# Designing a minibinder against a DUF302 domain

The target is a bacterial protein containing a DUF302 domain, a family whose name marks it as a domain of unknown function. The sequence used here may be one domain of a longer protein. The binder is a minibinder of 88 residues. Both the structures and the binding outcomes described on this page come from computation; nothing here has been measured in a laboratory.

Target sequence: MAEDGLITAQSRFGVTETIDRLAEAIERSGLHVFTRIDHAAGARDVGASLRPTELLIFGNPRGGTPLMQDRQLAGIDLPLKALAWEDEDGKIWLSYNDPHWIAERHGLGETSRATVAAMAAGMKKMIAAAAGMDQS

Starting binder sequence: MSARLLRALEKIFDNARDWLLFFYPGNEDAERFLDDFWERFIARVERADGSASDEEVISEFFENFEEALEEFLEYLEEKERRRRRRRR

In silico complex, binder last:
């Protein structure tokens, strides 16, 4: 199965800690955390089990609004989001939608190229810090 | 280049500026990079004296920004590596 549009980094930390680190980095930035969803807790609420899985949704209307003014449907993929999850081998991952994929999916024009480049670079930096990958 | 087109490019640039500064809040190097890039672009538009088409200027703007951003990001990474070594 192709992973079109998904970028995944391995995390050195557990799922909850990975999202804690991401949320902290975002709150020190010009972005805002909108919500955090604990999917494993949700599974427990309905009597099922799911390996640790947490979603963080974040952004800033100042940044996102111009993209939606270009293509309003881009709003289905905004605000930005990232998922921390544990695989069956116990490895921890942090995955997010590539801003280039979002732009391509919605047909954002050349007018959005500079913005998409800045978003992609910033997400890579933020994800690496949260996952502990900025220490090679 | 018409004033309308220039205002449109400025709005586009401002959106990219907002995103970069979201990730690099208070970073003087990022602010200087963005200011210098826009100033160089404006100077080039003023020098062109209408000799280049709007399409050529627009294409040049996006290509130059992407190249400059890549170089700037490499600069920041190298600067951060040097800072980590000094703190050891």
């Amino acid at each position: 199965m192709a992973e079109d549009g998904l970028i995944t980094a391995q995390s050195r930390f557990g799922v909850t800690e990975t999202i804690d680190r991401l949320a902290e980095a975002i709150e020190r930035s010009g972005l805002h955390v909108f919500t955090r969803i604990d999917h494993a807790a949700g599974a427990r609420d309905v009597g099922a089990s799911l390996r640790p899985t947490e979603l963080l949704i974040f952004g800033n209307p100042r940044g996102g609004t111009p993209l939606m003014q270009d293509r309003q449907l881009a709003g289905i993929d905004l605000p930005l989001k990232a998922l921390a999850w544990e695989d069956e081998d116990g490895k921890i991952w942090l995955s997010y939608n590539d801003p280039h994929w979002i732009a391509e999916r919605h047909g954002l024009g050349e007018t959005s190229r500079a913005t998409v480049a800045a978003m992609a670079a910033g997400m890579k930096k933020m994800i690496a810090a949260a996952a502990g990958m900025d220490q090679s | 280049m018409s004033a309308r087109l220039l205002r449109a490019l400025e709005k586009i640039f401002d959106n990219a500026r907002d995103w970069l500064l979201f990730f690099y809040p208070g970073n003087e190097d990022a602010e200087r990079f963005l200011d210098d890039f826009w100033e160089r672009f404006i100077a080039r538009v003023e020098r062109a004296d209408g000799s280049a088409s709007d399409e050529e200027v627009i294409s040049e703007f996006f290509e130059n920004f992407e190249e400059a951003l890549e170089e700037f990001l490499e600069y920041l990474e190298e600067k951060e590596r040097r800072r980590r070594r000094r703190r050891r």

The site is mostly helical. One stretch of the target, from E110 to M126, presents small residues such as A114, A117 and A121, with charged R113 and K125 among them. Beside it lie the loop S29, G30 and L31 and a second patch around R62, G63 and P66.

The starting binder covers this surface with two helices and a short loop. In helix 1, I12, N15, A16, D18, W19, F22 and F23 face the target, with W19 and F22 reaching L31 and G63. The loop residues Y24 and P25 sit near K125 and S29. In helix 3, F62, F65, E66, L69 and L73 run along the target's E110 to A121 stretch.

Each candidate below is made from the baseline, meaning the best design so far, and is compared with it. A candidate that does better becomes the next baseline.

## 1. P25K and E63R

This candidate carries two replacements, P25K in the loop after helix 1 and E63R in helix 3. Scoring of the pair against the target places it, by prediction, far above the starting design, and it becomes the baseline.

The contacts do not account for so large a gain. Both P25 and K25 pack on the target's S29, and neither E63 nor R63 has a steady target contact. Nearby, I58 now packs on E110 and F61 on A114, while F62 lets go of E110 and T111 and E66 loses its salt bridge with R113. Because the replacements arrive together, neither can be credited alone.

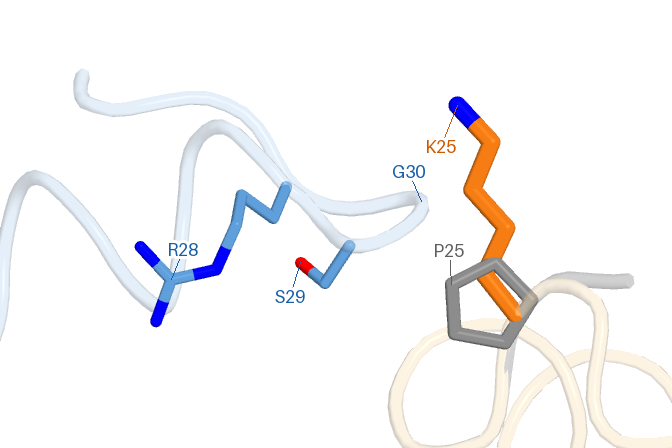
Close-up of P25K near target residues R28, S29 and G30, with the old side chain in gray, the new one in orange and the target's residues in blue. Throughout, dashed lines are the polar contacts of just the one model drawn; the discussion ignores those that don't recur across predictions.

## 2. L73F

The replacement is L73F, in helix 3. In this variant, recognition of the target is predicted to be much poorer than in the baseline, which stays as it is.

In the baseline, L73 packs on the target's A121, a small residue on the helical stretch. With F73, the model finds no placement it can trust, so there are no new contacts to read. One plausible reason is size: the phenylalanine ring is bulkier than leucine and may not fit where L73 does.

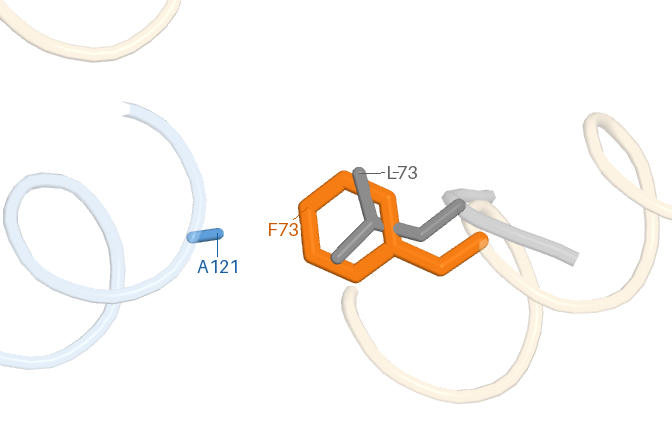
Close-up of L73F beside target residue A121.

## 3. F61S

The replacement is F61S, in helix 3. Relative to the baseline, F61S probably binds much worse, according to the prediction, and is not carried forward.

F61 packs on the target's A114, and S61 has no steady contact in its place. F13 of the binder moves onto A114 instead, but other contacts go: W19 no longer packs on T115, and F22 loses both its backbone hydrogen bond with G30 and its packing on R62. The likely cause is the exchange of a large nonpolar side chain for a small polar one, which gives A114 little to pack against.

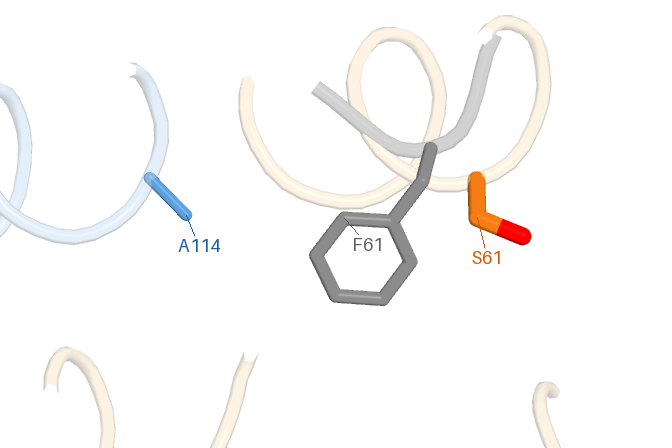
Close-up of F61S beside target residue A114.

## 4. F23I

The replacement is F23I, near the end of helix 1. Carrying F23I, the binder is expected to bind far worse than the baseline, which is kept.

F23 is among the best-connected residues of the binder. Its side chain packs on the target's L31, G122, M123 and M126, and its backbone hydrogen-bonds to K125. With I23, the computed complex no longer has a dependable arrangement. Isoleucine is also nonpolar, so greasiness alone does not seem to be enough; the pocket may need the larger, flat aromatic ring.

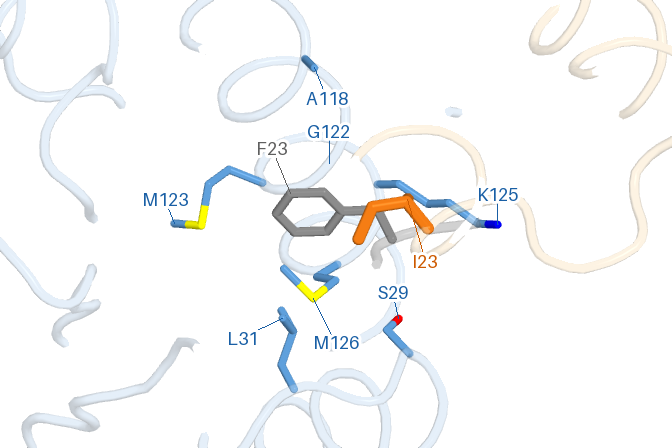
Close-up of F23I with target residues S29, L31, A118, G122, M123, K125 and M126.

## 5. S59P

The replacement is S59P, in helix 3. Next to the baseline, the S59P variant is predicted to bind the target about equally well, so the baseline does not change.

S59 only grazes the target's E110, whereas P59 packs on it. The added contact brings no visible benefit. A modest nonpolar touch on a charged residue is probably worth little.

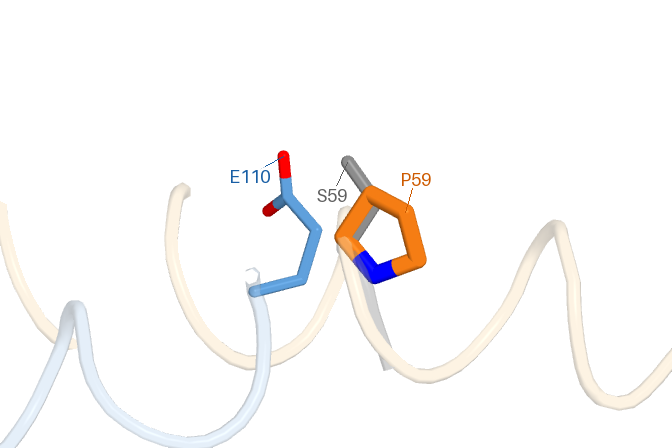
Close-up of S59P beside target residue E110.

## 6. F23H

The replacement is F23H, at the same helix 1 position as F23I. Scoring of F23H against the target places it far below the baseline in the prediction, and the baseline stands.

The baseline contacts at stake are again the packing of F23 on L31, G122, M123 and M126 and its backbone hydrogen bond to K125. With H23, the model offers no reliable pose. Histidine keeps an aromatic ring, but a smaller and more polar one, which probably suits these largely nonpolar neighbors poorly.

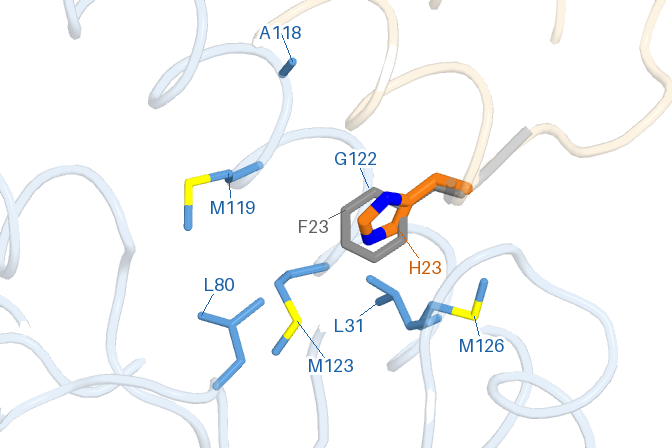
Close-up of F23H, laid onto the earlier design's pose, with target residues L31, L80, A118, M119, G122, M123 and M126.

## 7. F23H and F62I

This candidate combines F23H in helix 1 with F62I in helix 3. In the double variant, recognition of the target is predicted to be far poorer than in the baseline, which remains in place.

F23 has the contacts described above, and F62 packs on the target's R113 and A114. Neither H23 nor I62 can be placed with confidence. F23H alone already gives a large predicted loss, so it may be enough to explain this one, and the effect of F62I stays unknown.

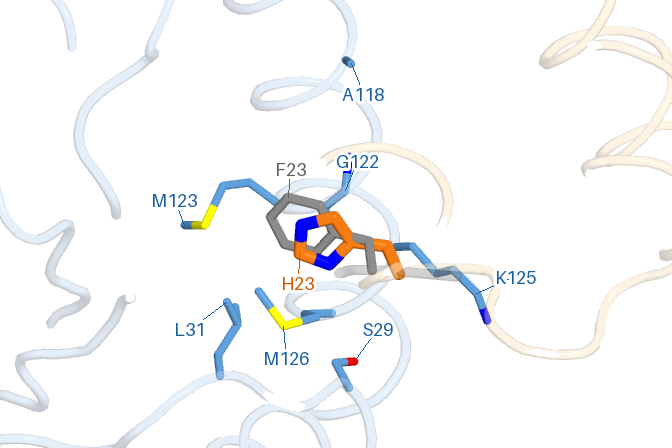
Close-up of F23H, from the candidate that also carries F62I, with target residues S29, L31, A118, G122, M123, K125 and M126.

## 8. Y24R

The replacement is Y24R, in the loop just after helix 1. Relative to the baseline, Y24R probably binds far worse, as modelled, and is dropped.

Y24 packs on the target's K125. R24 has no trustworthy position in the computed complex. Charge offers a simple reason: arginine and lysine are both positive, so R24 would tend to repel K125, where the aromatic tyrosine can lie against it.

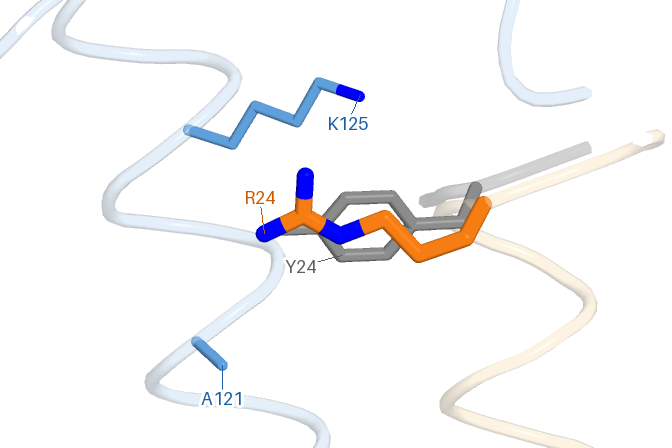
Close-up of Y24R with target residues A121 and K125.

## 9. Y24W

The replacement is Y24W, at the same loop position. Carrying Y24W, the binder is predicted to bind better than the baseline, and W24 is carried forward in the new one.

Y24 packs on K125 alone. W24 keeps that contact and also packs on A121 and G122, two small residues on the same target helix. The larger aromatic surface of tryptophan probably explains the wider coverage, and it adds no charge to compete with K125.

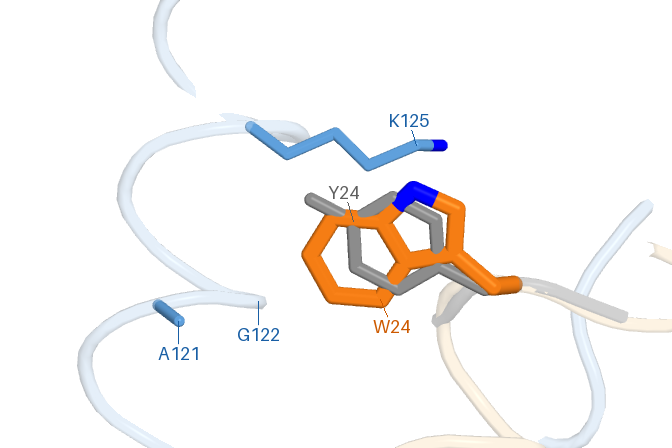
Close-up of Y24W with target residues A121, G122 and K125.

## 10. F62G

The replacement is F62G, in helix 3. Next to the baseline, the F62G variant is predicted to bind the target better, and it becomes the baseline.

F62 packs on the target's R113 and A114, while G62 has only a slight contact with R113. The direct loss is offset nearby: S59 now packs on E110, and both R63 and E66 pack on R113. Removing the bulky ring may let these neighbors come closer. Glycine usually weakens a helix, however, so this result should not be read as a general rule for helix 3.

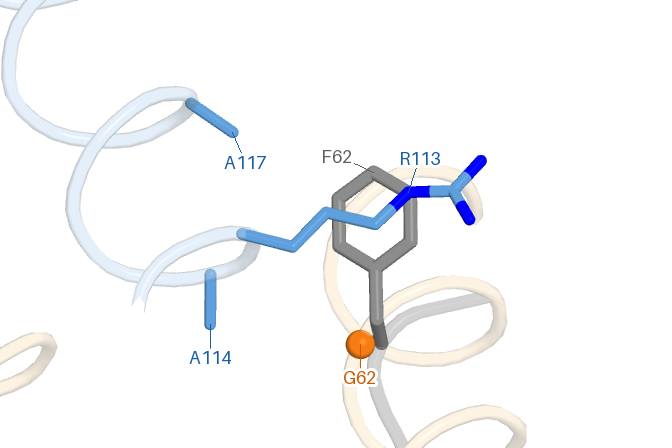
Close-up of F62G with target residues R113, A114 and A117.

## 11. F23Y

The replacement is F23Y, in helix 1. Scoring of F23Y against the target places it below the baseline, a clear predicted loss, and F23 is kept.

Y23 holds on to much of what F23 does: it packs on L31, G122 and M126, and its backbone still hydrogen-bonds to K125. It loses M123. Elsewhere, D18 no longer packs on R62, and F22 loses its backbone hydrogen bond with G30 and its packing on G63. Tyrosine differs from phenylalanine by one polar hydroxyl, which is probably unwelcome among these mostly nonpolar residues.

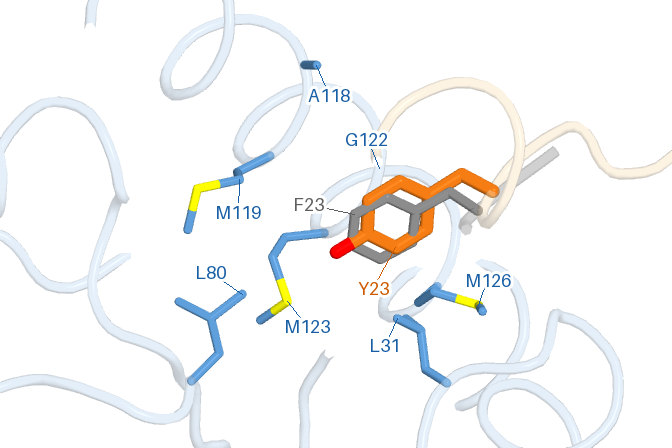
Close-up of F23Y with target residues L31, L80, A118, M119, G122, M123 and M126.

## 12. E66K

The replacement is E66K, in helix 3. In the E66K variant, recognition of the target is predicted to be poorer than in the baseline, so E66 stays.

In the current baseline, E66 packs on the target's R113 and forms a salt bridge with it. K66 gives up both and packs on H100 and A117 instead. In helix 1, D18 loses R62, W19 loses T115, and F22 loses its backbone hydrogen bond with G30. The charge reversal is the likely reason, since a negative side chain attracts R113 and a positive one does not.

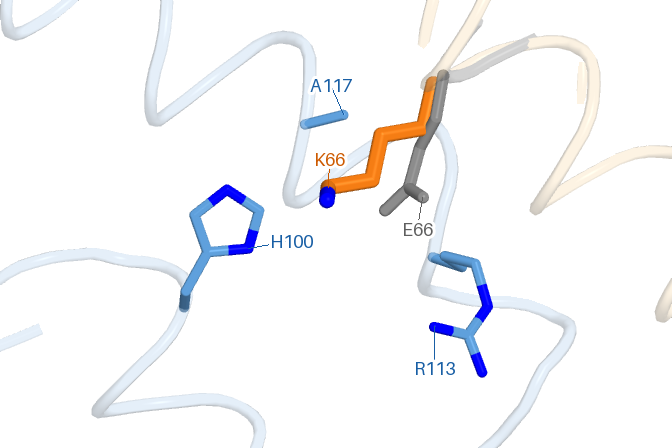
Close-up of E66K with target residues H100, R113 and A117.

## 13. R63M

The replacement is R63M, in helix 3. Relative to the baseline, R63M probably binds about the same, by prediction, and the baseline is unchanged.

R63 packs on the target's R113 despite the like charges close together. M63 also packs on R113, without the charge. Around it, S59 loses a hydrogen bond to E110, and E66 shifts its packing from R113 to A117. Relief from repulsion and the loss of neighboring contacts may roughly cancel.

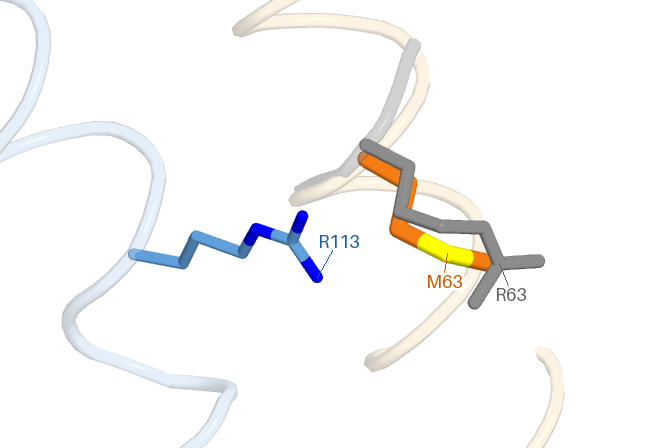
Close-up of R63M beside target residue R113.

## 14. A16R

The replacement is A16R, in helix 1. Carrying A16R, the binder is expected to bind far worse than the baseline, and the replacement is not kept.

A16 packs on the target's A114, and its backbone hydrogen-bonds to T115. With R16, the model gives no arrangement worth interpreting. Alanine is small and arginine is long and charged, so the new side chain probably has no room where the helix lies close to the target.

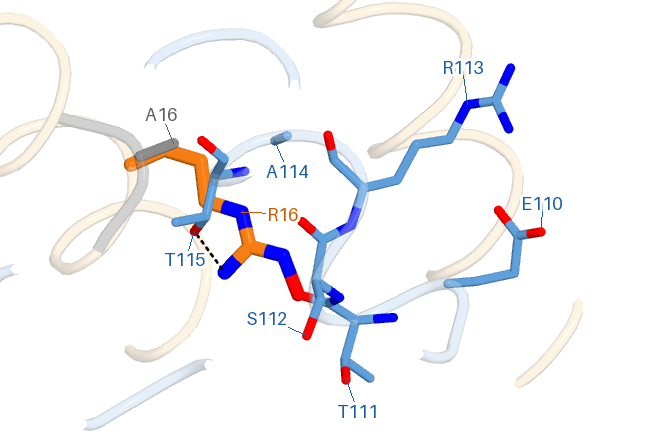
Close-up of A16R with target residues E110, T111, S112, R113, A114 and T115.

## 15. K25P

The replacement is K25P, which restores the starting residue in the loop. Next to the baseline, the K25P variant is predicted to bind the target about equally well, and K25 is retained.

K25 packs on the target's S29, while P25 only brushes R28 and S29. E66 again trades its packing on R113 for A117. The contact at position 25 is small either way, which probably explains why the choice matters little in this background.

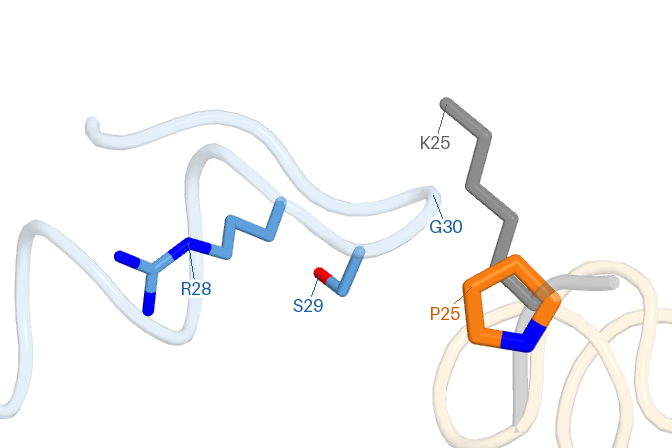
Close-up of K25P with target residues R28, S29 and G30.

## 16. I12L and F23Y

This candidate combines I12L and F23Y, both in helix 1. Scoring of the pair against the target places it below the baseline, again a clear predicted loss, and neither replacement is adopted.

L12 packs on the target's T111 just as I12 does. Y23 again keeps L31, G122, M126 and the backbone hydrogen bond to K125 but loses M123. A16 also loses its backbone hydrogen bond to T115, D18 its packing on R62, and W19 its packing on T115. F23Y alone is already predicted to be worse, so I12L at least does not rescue it; its own effect is not isolated.

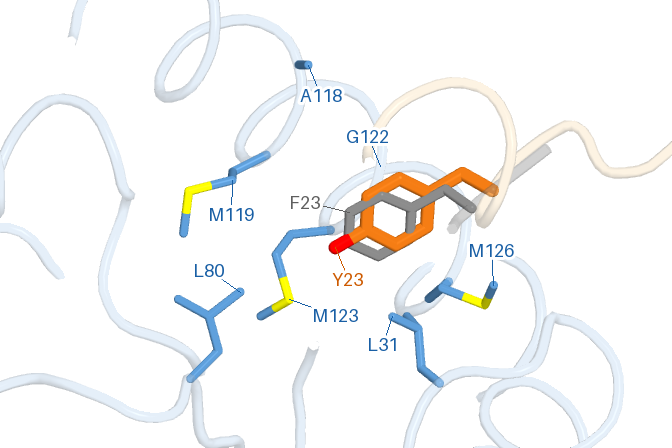
Close-up of F23Y, from the candidate that also carries I12L, with target residues L31, L80, A118, M119, G122, M123 and M126.

## 17. F61A

The replacement is F61A, in helix 3. In the F61A variant, recognition of the target is predicted to be about equal to that of the baseline, which stays.

In this baseline, which carries G62, F61 makes only a faint contact with the target's A114, and A61 makes no steady one. Little is lost, so little change is reasonable. F61S looked far worse earlier, but F61 then packed firmly on A114, and serine is polar where alanine is not. The two results therefore differ in both background and chemistry.

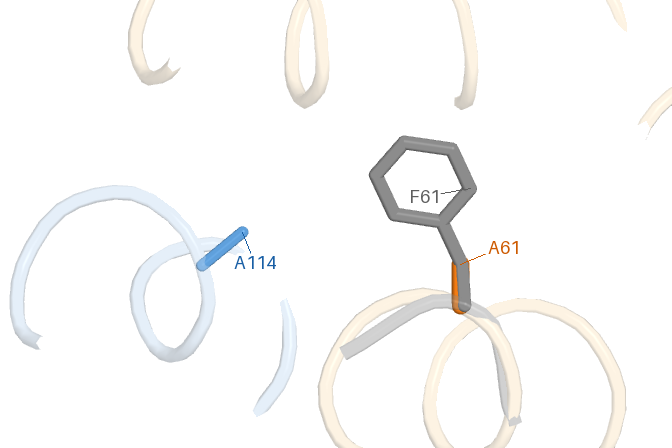
Close-up of F61A beside target residue A114.

## 18. N15D

The replacement is N15D, in helix 1. Relative to the baseline, N15D probably binds about the same, according to the prediction, and N15 is kept.

The side chain of N15 hydrogen-bonds to the backbone of the target's G63 and to T115, and it packs on P66 and T115. D15 keeps only the packing on P66. The binder's K11 gains a hydrogen bond to Q69, which may make up for part of the loss.

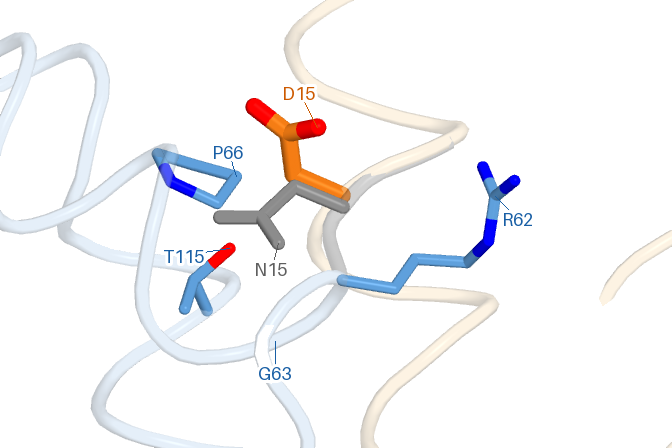
Close-up of N15D with target residues R62, G63, P66 and T115.

## 19. D18E and F65D

This candidate combines D18E in helix 1 with F65D in helix 3. Carrying both, the binder is predicted to bind far worse than the baseline, which is left unchanged.

The direct contacts look alike: D18 and E18 both pack on the target's R62, and F65 and D65 both pack on A114. Elsewhere, F22 loses G63, F23 loses M123, and I58 loses E110. D18E keeps the negative charge, whereas F65D puts a charge against a nonpolar alanine, so F65D is the likelier culprit. No single replacement confirms this.

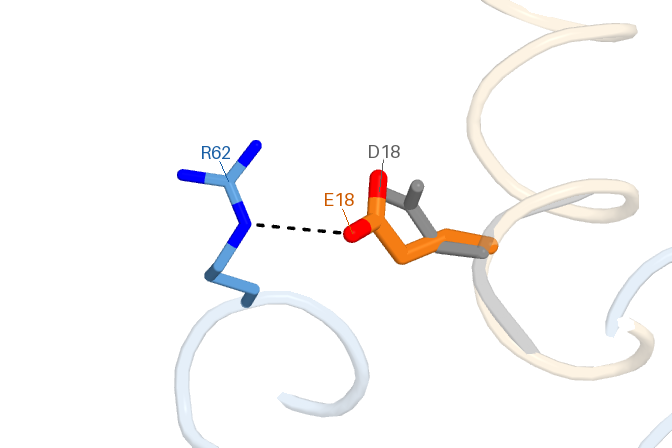
Close-up of D18E beside target residue R62.

## The best design

The overall best is the baseline set by F62G. It differs from the starting design by P25K, E63R, Y24W and F62G, and it is predicted to bind far better than that start.

Final binder sequence: MSARLLRALEKIFDNARDWLLFFWKGNEDAERFLDDFWERFIARVERADGSASDEEVISEFGRNFEEALEEFLEYLEEKERRRRRRRR

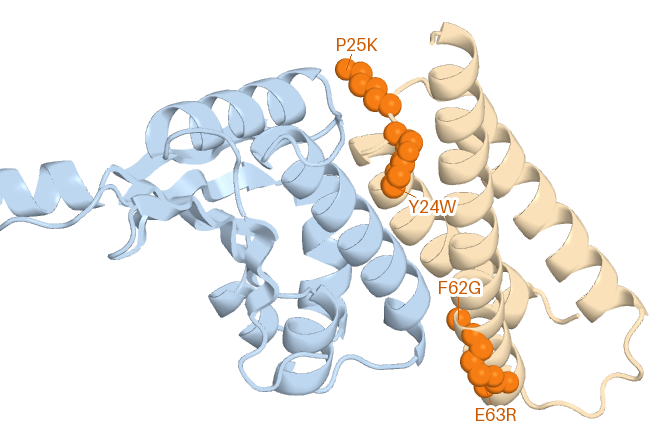
The whole final complex, with the target in pale blue, the binder in pale orange and the side chains that differ from the start shown as orange spheres.

## What this target wants from a binder

The predictions favor a binder whose helix 1 ends in a phenylalanine at position 23, set among L31, G122, M123 and M126 of the target. Isoleucine, histidine and tyrosine all do worse there, tyrosine less severely. The next position, 24, favors a broad, uncharged aromatic that covers K125, A121 and G122: tryptophan is preferred to tyrosine, and arginine is to be avoided.

Where the helices lie close to the target's small residues, size matters. Position 16 favors alanine over arginine, and position 73 favors leucine over phenylalanine. Position 66 favors a negative side chain facing R113, and a positive one is a poor choice. Position 65 probably wants to stay nonpolar against A114, although that rests on a paired candidate.

Other positions look more forgiving. Lysine and proline at 25, arginine and methionine at 63, and asparagine and aspartate at 15 are predicted to be about equal in the final background, as serine and proline at 59 are in an earlier one. Position 62 favors glycine over phenylalanine, perhaps through its neighbors. Position 61 tolerates alanine once G62 is present, while serine fares badly without it.

W19 and F22 touch much of the L31 and G63 region, and no candidate replaces them. Their contacts suggest keeping them, but their importance is untested. The large first gain, from P25K with E63R, also remains unexplained by the contacts.